Q: The target is RNA 2',3'-cyclic phosphodiesterase from an unclassified Fusibacter.

Target sequence: MGYTALGGDRVRVFFALTITQACKYKLHDACRKTTKDCKRGKFTSCDNLHLTLAFIGDVTDDEVERLSVLLDEFDVCKPDLVAASFGQFHKKNKKILWIGVEENQTLLRLQGELNFRLKQAGFRVEAMPYVPHITFARGVVLDEDVSMRHFSPIEVTISSVALMESVRVDERLVYRVVKEKGFTDK

Starting minibinder: MDDEEYERQLEQFRQRAEEIKRKLREARRNGADPEEIAELRRELRQVEIQWFGLYIAYNHDEIV

Predicted starting complex, target first:
């Protein structure tokens, strides 16, 4: 039995909170004016919107299975999130733009538990602060600090915690759910 | 950016964050007014965004 390979022997994965389709439309619409003001960039499709929990990177099929088992054992409360700001990260001479959420202790505990379990399972976890974000643009040129823009609050309706795969389909970036788990009603 | 410059910038962010956290602990211990605490928290938040953003941008070709 040989090794299985996808586009270079590895699968690119991350953990995220998935968002309902109705909420994705609201969030995507909220970014319309800012997106139009960008001189250049790659803009996240409505279907691709999510709140990132942990970036894992390129992993083997065996590691995907281990991450799936980890997710099956994950038992956490659903955070009640409010999108309320724009933010930016810098990459070279361009920006990554994202929607920020109000500080939420349930989210921080959820992300902290995920990182703890990842570390116990032997995955690399950096000692970095977590910045909750919903990416909507990459590689953009925008001459202002986007965080100065007004964002009218939107309740973020979360569906699940998911292990996501990042793939290119016909040169479009597509995020596919490998495994997802709903929340307990505790 | 090369590996040495990246590591240098990460260390600078780490040091800035620790300095602000120290100031927060002192301000809270000394009963500083709420606006002083809020400003330090805002400053820490900005450092954390820059720190996290640098890490993600350098180590991950595609941000998610």
């Amino acid at each position: 039995m040989g090794y299985t390979a996808l586009g270079g022997d590895r699968v690119r994965v991350f953990f995220a909170l998935t968002i309902t389709q109705a909420c994705k439309y609201k969030l995507h619409d909220a970014c319309r004016k800012t997106t139009k003001d960008c001189k250049r960039g790659k803009f996240t499709s409505c279907d691709n919107l999510h709140l990132t929990l942990a970036f894992i990177g390129d992993v083997t099929d065996d590691e995907v299975e281990r991450l799936s088992v980890l997710l099956d054992e994950f038992d956490v409360c659903k955070p009640d999130l409010v999108a309320a700001s724009f933010g930016q990260f810098h990459k070279k001479n361009k920006k990554i733009l994202w929607i920020g959420v109000e500080e939420n202790q349930t989210l921080l505990r959820l992300q902290g538990e995920l990182n703890f379990r990842l570390k116990q399972a032997g995955f690399r976890v950096e000692a970095m602060p977590y910045v909750p974000h919903i990416t909507f643009a990459r590689g953009v040129v925008l001459d202002e600090d986007v965080s100065m823009r007004h964002f009218s609050p939107i309740e973020v309706t979360i569906s699940s915690v998911a292990l996501m795969e990042s793939v290119r389909v016909d040169e479009r970036l597509v995020y596919r759910v490998v495994k997802e788990k709903g929340f307990t009603d505790k | 950016m090369d590996d040495e410059e990246y590591e240098r910038q990460l260390e600078q962010f780490r040091q800035r964050a620790e300095e602000i956290k120290r100031k927060l602990r002192e301000a809270r211990r000394n009963g500083a007014d709420p606006e002083e605490i809020a400003e330090l928290r805002r400053e820490l938040r900005q450092v954390e965004i820059q720190w996290f953003g640098l890490y993600i941008a350098y180590n991950h070709d595609e941000i998610v």

A: All structures and binding outcomes here are computed predictions, not measurements.

Q: The first candidate makes the binder edits R45V, I49M, W51F and V64N. Arg45 has no steady partner, Ile49 touches target Phe89 and Trp98, and Trp51 touches Met128 and Pro129. Val64 sits against Phe14, Phe55 and Tyr175. Help, hindrance or neither?

A: A large predicted hindrance, with no reliable pose. Disturbing several hydrophobic contacts may explain it, but no single edit can be blamed.

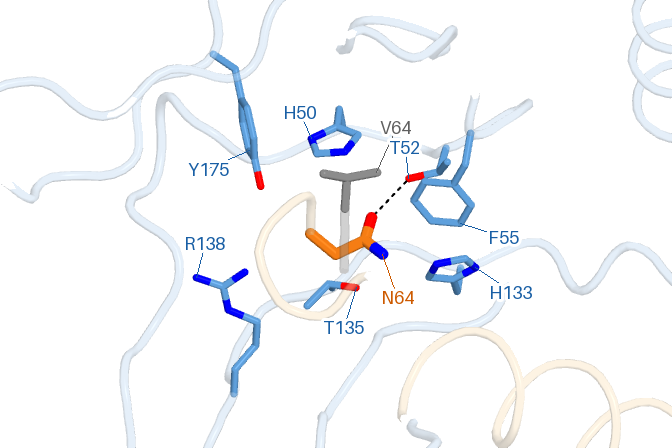
V64N near target His50, Phe55 and Tyr175, with old side chains gray, new ones orange and target residues blue. Each close-up shows one of several predicted models, with close polar atoms joined by dashes; the text counts only contacts that most of the models share.

Q: F52Q and A57E alter the second helix, where Phe52 meets target Phe89, Tyr130, Val131 and His133, and Ala57 meets Lys91. True or false: binding stays about equal?

A: False; it is predicted to weaken. Gln52 touches Phe89, Met128 and Val131, while Glu57 only grazes His90. Lost aromatic packing may contribute.

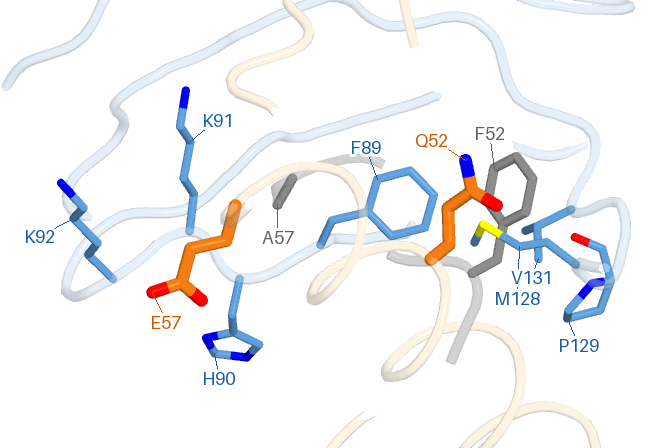
F52Q and A57E with target Phe89, His90 and Val131.

Q: Gly53 skims target Phe89 and His90, and Ala57 touches Lys91. Do G53V and A57W improve or spoil binding?

A: They spoil it in the prediction. Val53 reaches Phe89 and Trp57 moves to Lys92. These contacts leave the loss unexplained.

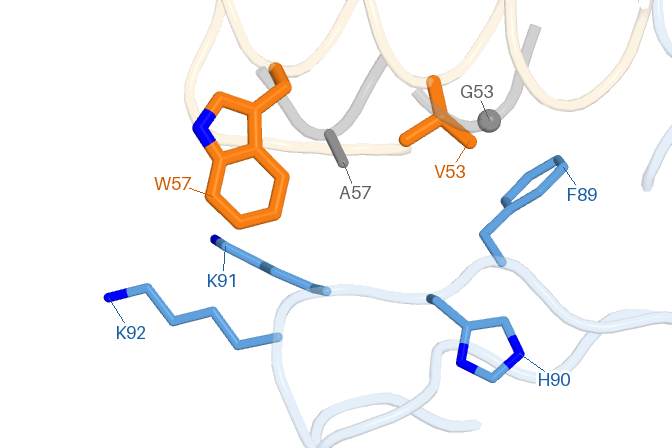
A57W and G53V with target Phe89, Lys91 and Lys92.

Q: Helical Ile56 has no steady partner, while tail residue Ile63 touches target Phe89, Ile96 and Arg138. Sort I56Y with I63D: stronger, weaker or unchanged?

A: Stronger, as modelled, and this becomes the current lead. Tyr56 nestles against target Phe55, Phe89 and Ile96 and hydrogen-bonds to Arg138. Asp63 just brushes Leu173, while binder Asp61 gains a salt bridge to Arg138. Tyrosine plausibly takes over the hydrophobic patch from Ile63, though neither edit is tested alone.

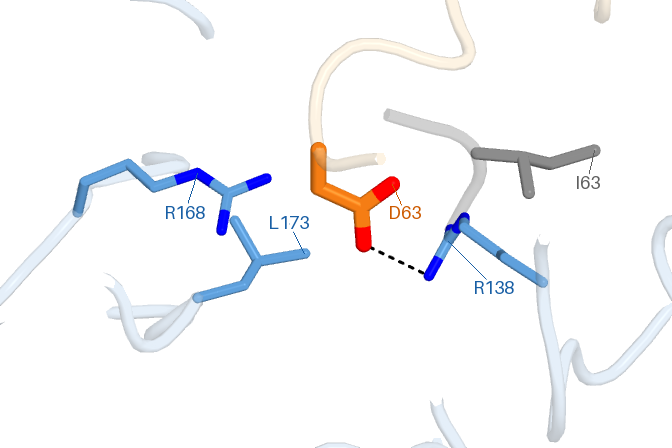
I63D with target Arg138, Arg168 and Leu173, the old binder overlaid on the new pose.

Q: Arg16, in the first helix, has no steady partner, and Ala57 touches target Lys91. What is the verdict on R16Q with A57E?

A: A predicted hindrance. Gln16 stays unengaged and Glu57 touches Lys91, but binder Asp61 and Arg41 lose their salt bridges to Lys91 and Glu103. Glu57 may compete with Asp61 for the lysine.

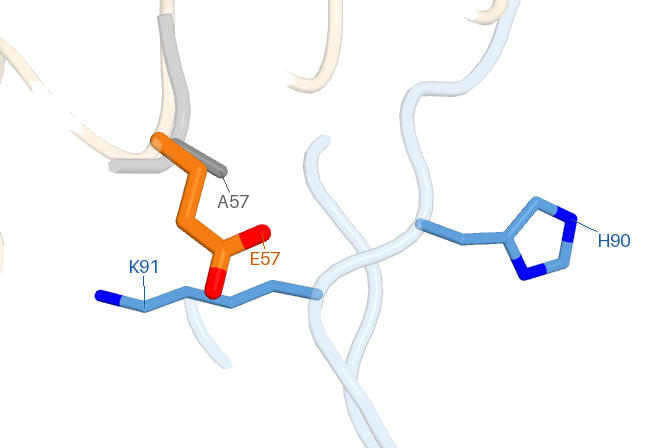
A57E with target His90 and Lys91.

Q: I49V, F52G, Y55R and Y56F alter four helix residues, all but Tyr55 touching target Phe89. Tyr55 meets target Phe55, Glu126 and Met128. Does binding match the current lead's?

A: No, predicted binding is worse. Arg55 forms a salt bridge with Glu126, but Val49 loses Trp98 and Val131, Gly52 makes only faint contacts, and Phe56 cannot hydrogen-bond to Arg138. The lost packing probably outweighs the new charge pair.

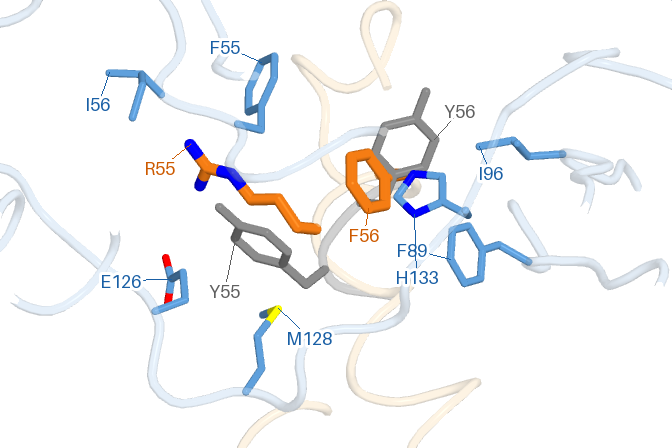
Y56F and Y55R with target Phe89, Glu126 and Met128.

Q: Ala57 touches target Lys91, and the tail's Glu62 grazes Arg168. Do A57E and E62H improve or spoil things?

A: They spoil predicted binding. His62 skims Arg12, and Glu57 touches Lys91 while binder Asp61 again loses it, consistent with competing acids.

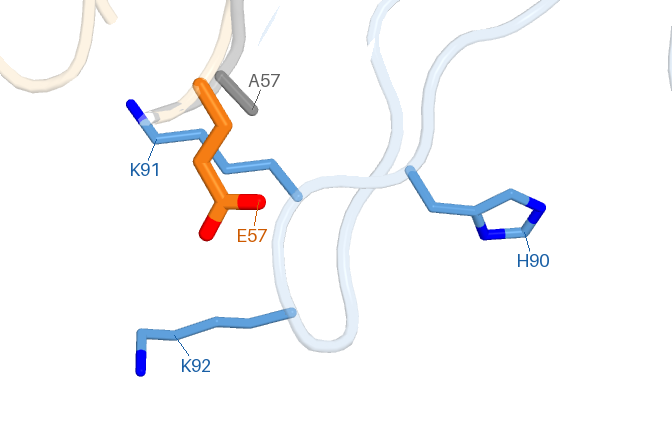
A57E with target His90, Lys91 and Lys92.

Q: Binder Phe52 touches target Phe55, Phe89, Val131 and His133, and Tyr55 touches Phe55, Glu126 and Met128. Is F52S with Y55L stronger, weaker or unchanged?

A: Much weaker, as computed. Ser52 keeps Phe89 and Val131, Leu55 keeps only Met128, and binder Asp61 loses its Arg138 salt bridge. Removing both rings probably leaves this surface poorly covered.

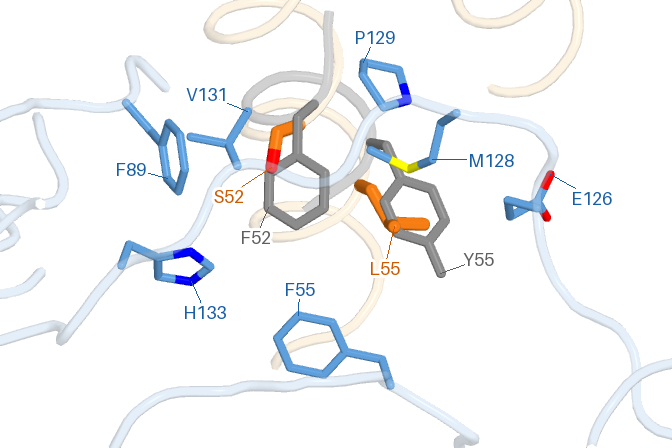
F52S and Y55L with target Phe55, Phe89 and Met128.

Q: Ile49 touches target Phe89, Trp98 and Val131, while Tyr56 covers Phe55, Phe89 and Ile96 and bonds to Arg138. Do I49D and Y56Q help or hinder?

A: They are predicted to hinder greatly, leaving no dependable pose. Burying polar groups, especially a charge, against hydrophobic residues is likely costly.

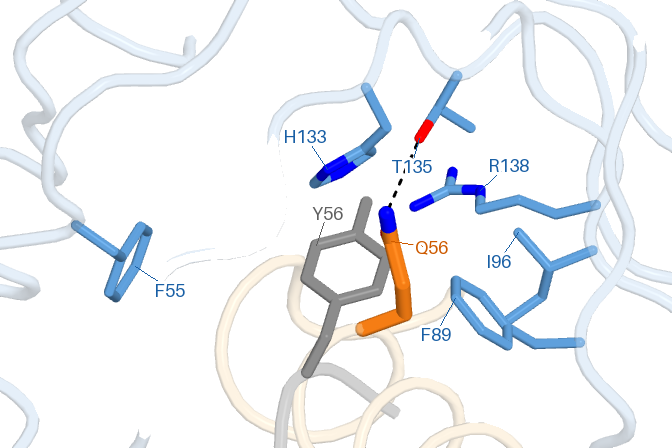
Y56Q with target Phe89, Ile96 and Arg138.

Q: I49Y, W51M, A57W and H60F replace residues touching, respectively, the target's Phe89 patch, Met128 and Pro129, Lys91, and Phe55. True or false: binding is about equal?

A: False; modelled binding is far worse. Tyr49 loses Phe89 and Met51 loses Met128, while Trp57 and Phe60 keep the old partners. Tyrosine may be too bulky at 49, though four edits blur the cause.

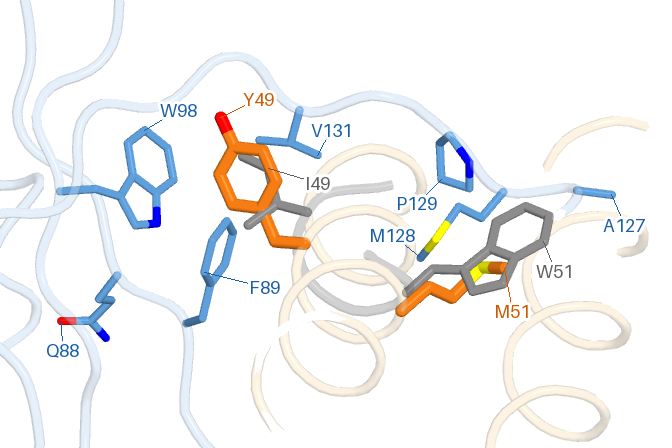
I49Y and W51M with target Phe89, Trp98 and Pro129.

Q: I49Y returns with the tail edits N59F, D61M and E62M. Ile49 touches target Phe89, Asn59 makes a backbone hydrogen bond to Arg12, Asp61 pairs with Lys91 and Arg138, and Glu62 brushes Arg168. Improved or spoiled?

A: Badly spoiled, by prediction. Tyr49 again misses Phe89, and Phe59 hardly engages. Met61 reaches target Phe55 and Met62 reaches Lys91 and Arg138, but neutral methionines cannot replace Asp61's salt bridges, which may add to the loss.

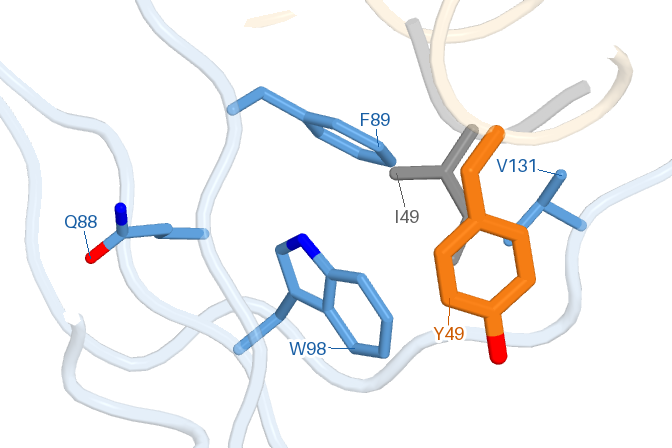
I49Y with target Phe89, Trp98 and Val131.

Q: Glu62 and Asp63 only skim target Arg168 and Leu173. Is E62S with D63M stronger, weaker or unchanged?

A: No real change is predicted, so the current lead stays. Ser62 hydrogen-bonds to Arg12, and Met63 touches Arg12 and Ser166. These tail positions seem tolerant in this pose.

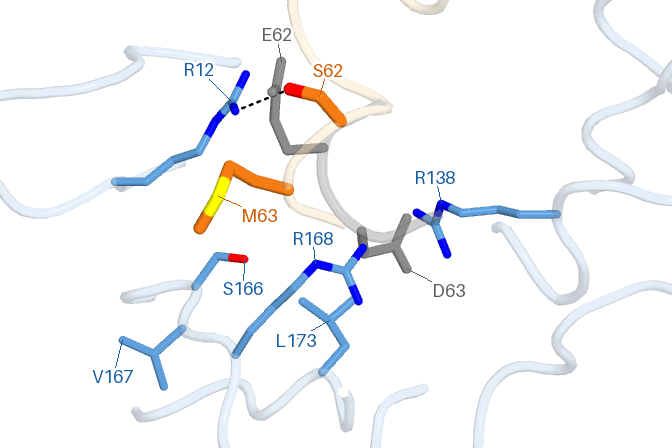
D63M and E62S with target Arg12 and Ser166.

Q: What is the verdict on W51M, A57E, H60P and D61E? Trp51 touches target Met128 and Pro129, Ala57 touches Lys91, His60 touches Phe55, and Asp61 pairs with Lys91 and Arg138.

A: A predicted help, making this the current lead. The pose shifts: Met51 keeps both partners, Glu57 moves to Lys92, Pro60 grazes Lys91 and Glu61 meets Arg12. Binder Phe52 gains Met128 and Pro129, and Asp63 now pairs with Arg138 as Tyr56 loses that hydrogen bond. The rearranged tail may let Glu57 fit without competition, but credit belongs to the group.

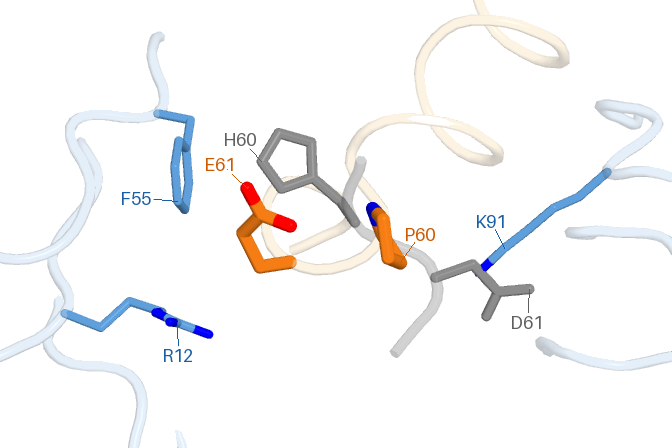
D61E and H60P with target Arg12, Phe55 and Lys91, the old binder overlaid on the new pose.

Q: Glu48, Glu57, Pro60 and Glu61 lie by target Pro129, Lys92, Lys91 and Arg12, respectively. True or false: E48L, E57A, P60L and E61S leave binding about equal?

A: False; weaker binding is expected. The pose shifts again, with Leu48 on Pro129, Ala57 on Lys91, Leu60 on target Phe55 and Ser61 hydrogen-bonded to Lys91 and Arg138. Binder Phe52 loses Met128. Undoing the previous arrangement may be the cost.

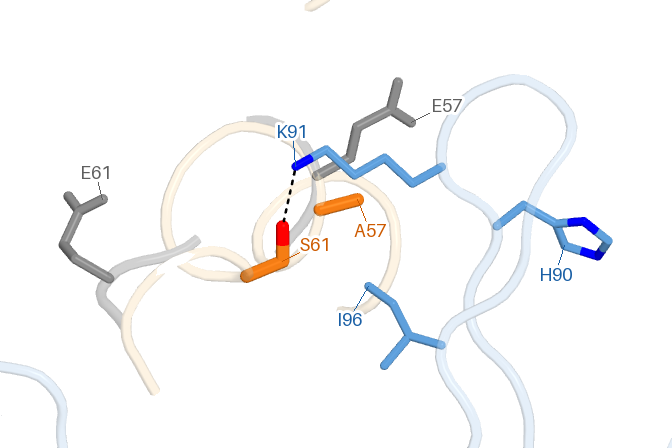
E61S and E57A with target His90, Lys91 and Ile96, the old binder overlaid on the new pose.

Q: Helical Arg41 forms a salt bridge with target Glu103, and Arg45 rests on Val131. Do R41K and R45F improve or spoil binding?

A: Neither, in the prediction, and they are not kept. Lys41 preserves the bridge and Phe45 the packing, suggesting that each can do the old job.

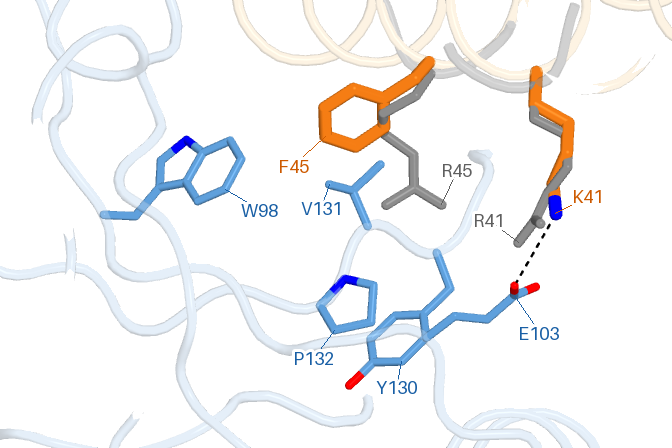
R45F and R41K with target Glu103 and Val131.

Q: Ile49 touches target Phe89 and Trp98; Phe52 touches Phe89, Met128, Pro129 and Val131; Tyr55 touches Glu126 and Met128; Asp63 pairs with Arg138. Is the candidate with I49V, F52Q, Y55L and D63E stronger, weaker or unchanged?

A: About unchanged, as modelled, so the current lead stands. Val49, Leu55 and Glu63 retain those partners, while Gln52 keeps only Phe89. Binder Tyr56 gains a hydrogen bond to His133 and Leu10 reaches Met128, perhaps compensating.

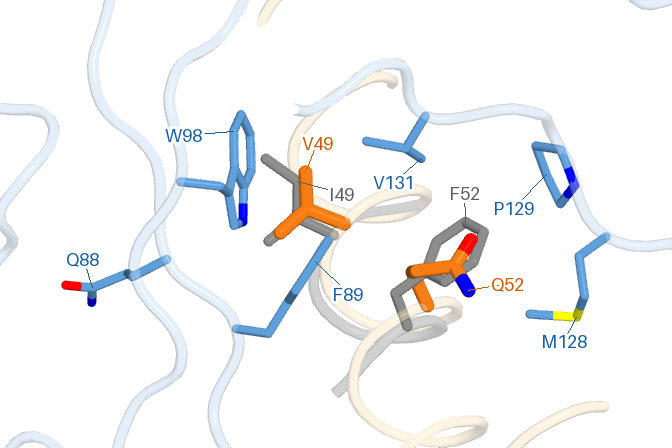
F52Q and I49V with target Phe89, Trp98 and Met128.

Q: Which design is best overall?

A: The one carrying W51M, I56Y, A57E, H60P, D61E and I63D, predicted to bind better than the start, with a confidently modelled interface.

Final sequence: MDDEEYERQLEQFRQRAEEIKRKLREARRNGADPEEIAELRRELRQVEIQMFGLYYEYNPEEDV

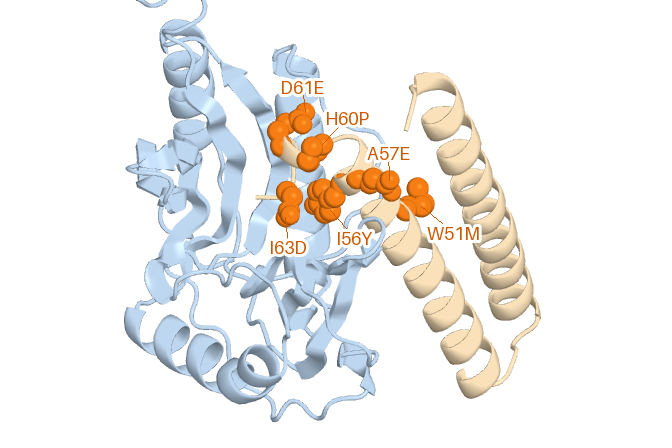
The final complex, target pale blue and binder pale orange, with changed side chains as orange spheres.

Q: What does this target want from a binder?

A: The predictions favor a hydrophobic helix face: a branched aliphatic residue at 49 against target Phe89 and Trp98, tyrosine at 56 against Phe89 and Ile96, and Met51, Phe52 and Tyr55 around Met128. The rings at 52 and 55 appear replaceable only in some settings.

They also favor a positive charge at 41 for target Glu103, a tail acid positioned for Arg138, and Val64 against Phe14, Phe55 and Tyr175, although that valine's worth is never isolated.

Judging from combined edits, avoid aspartate or tyrosine at 49, glutamine at 56, tryptophan at 57, and glutamate at 57 while Asp61 holds target Lys91.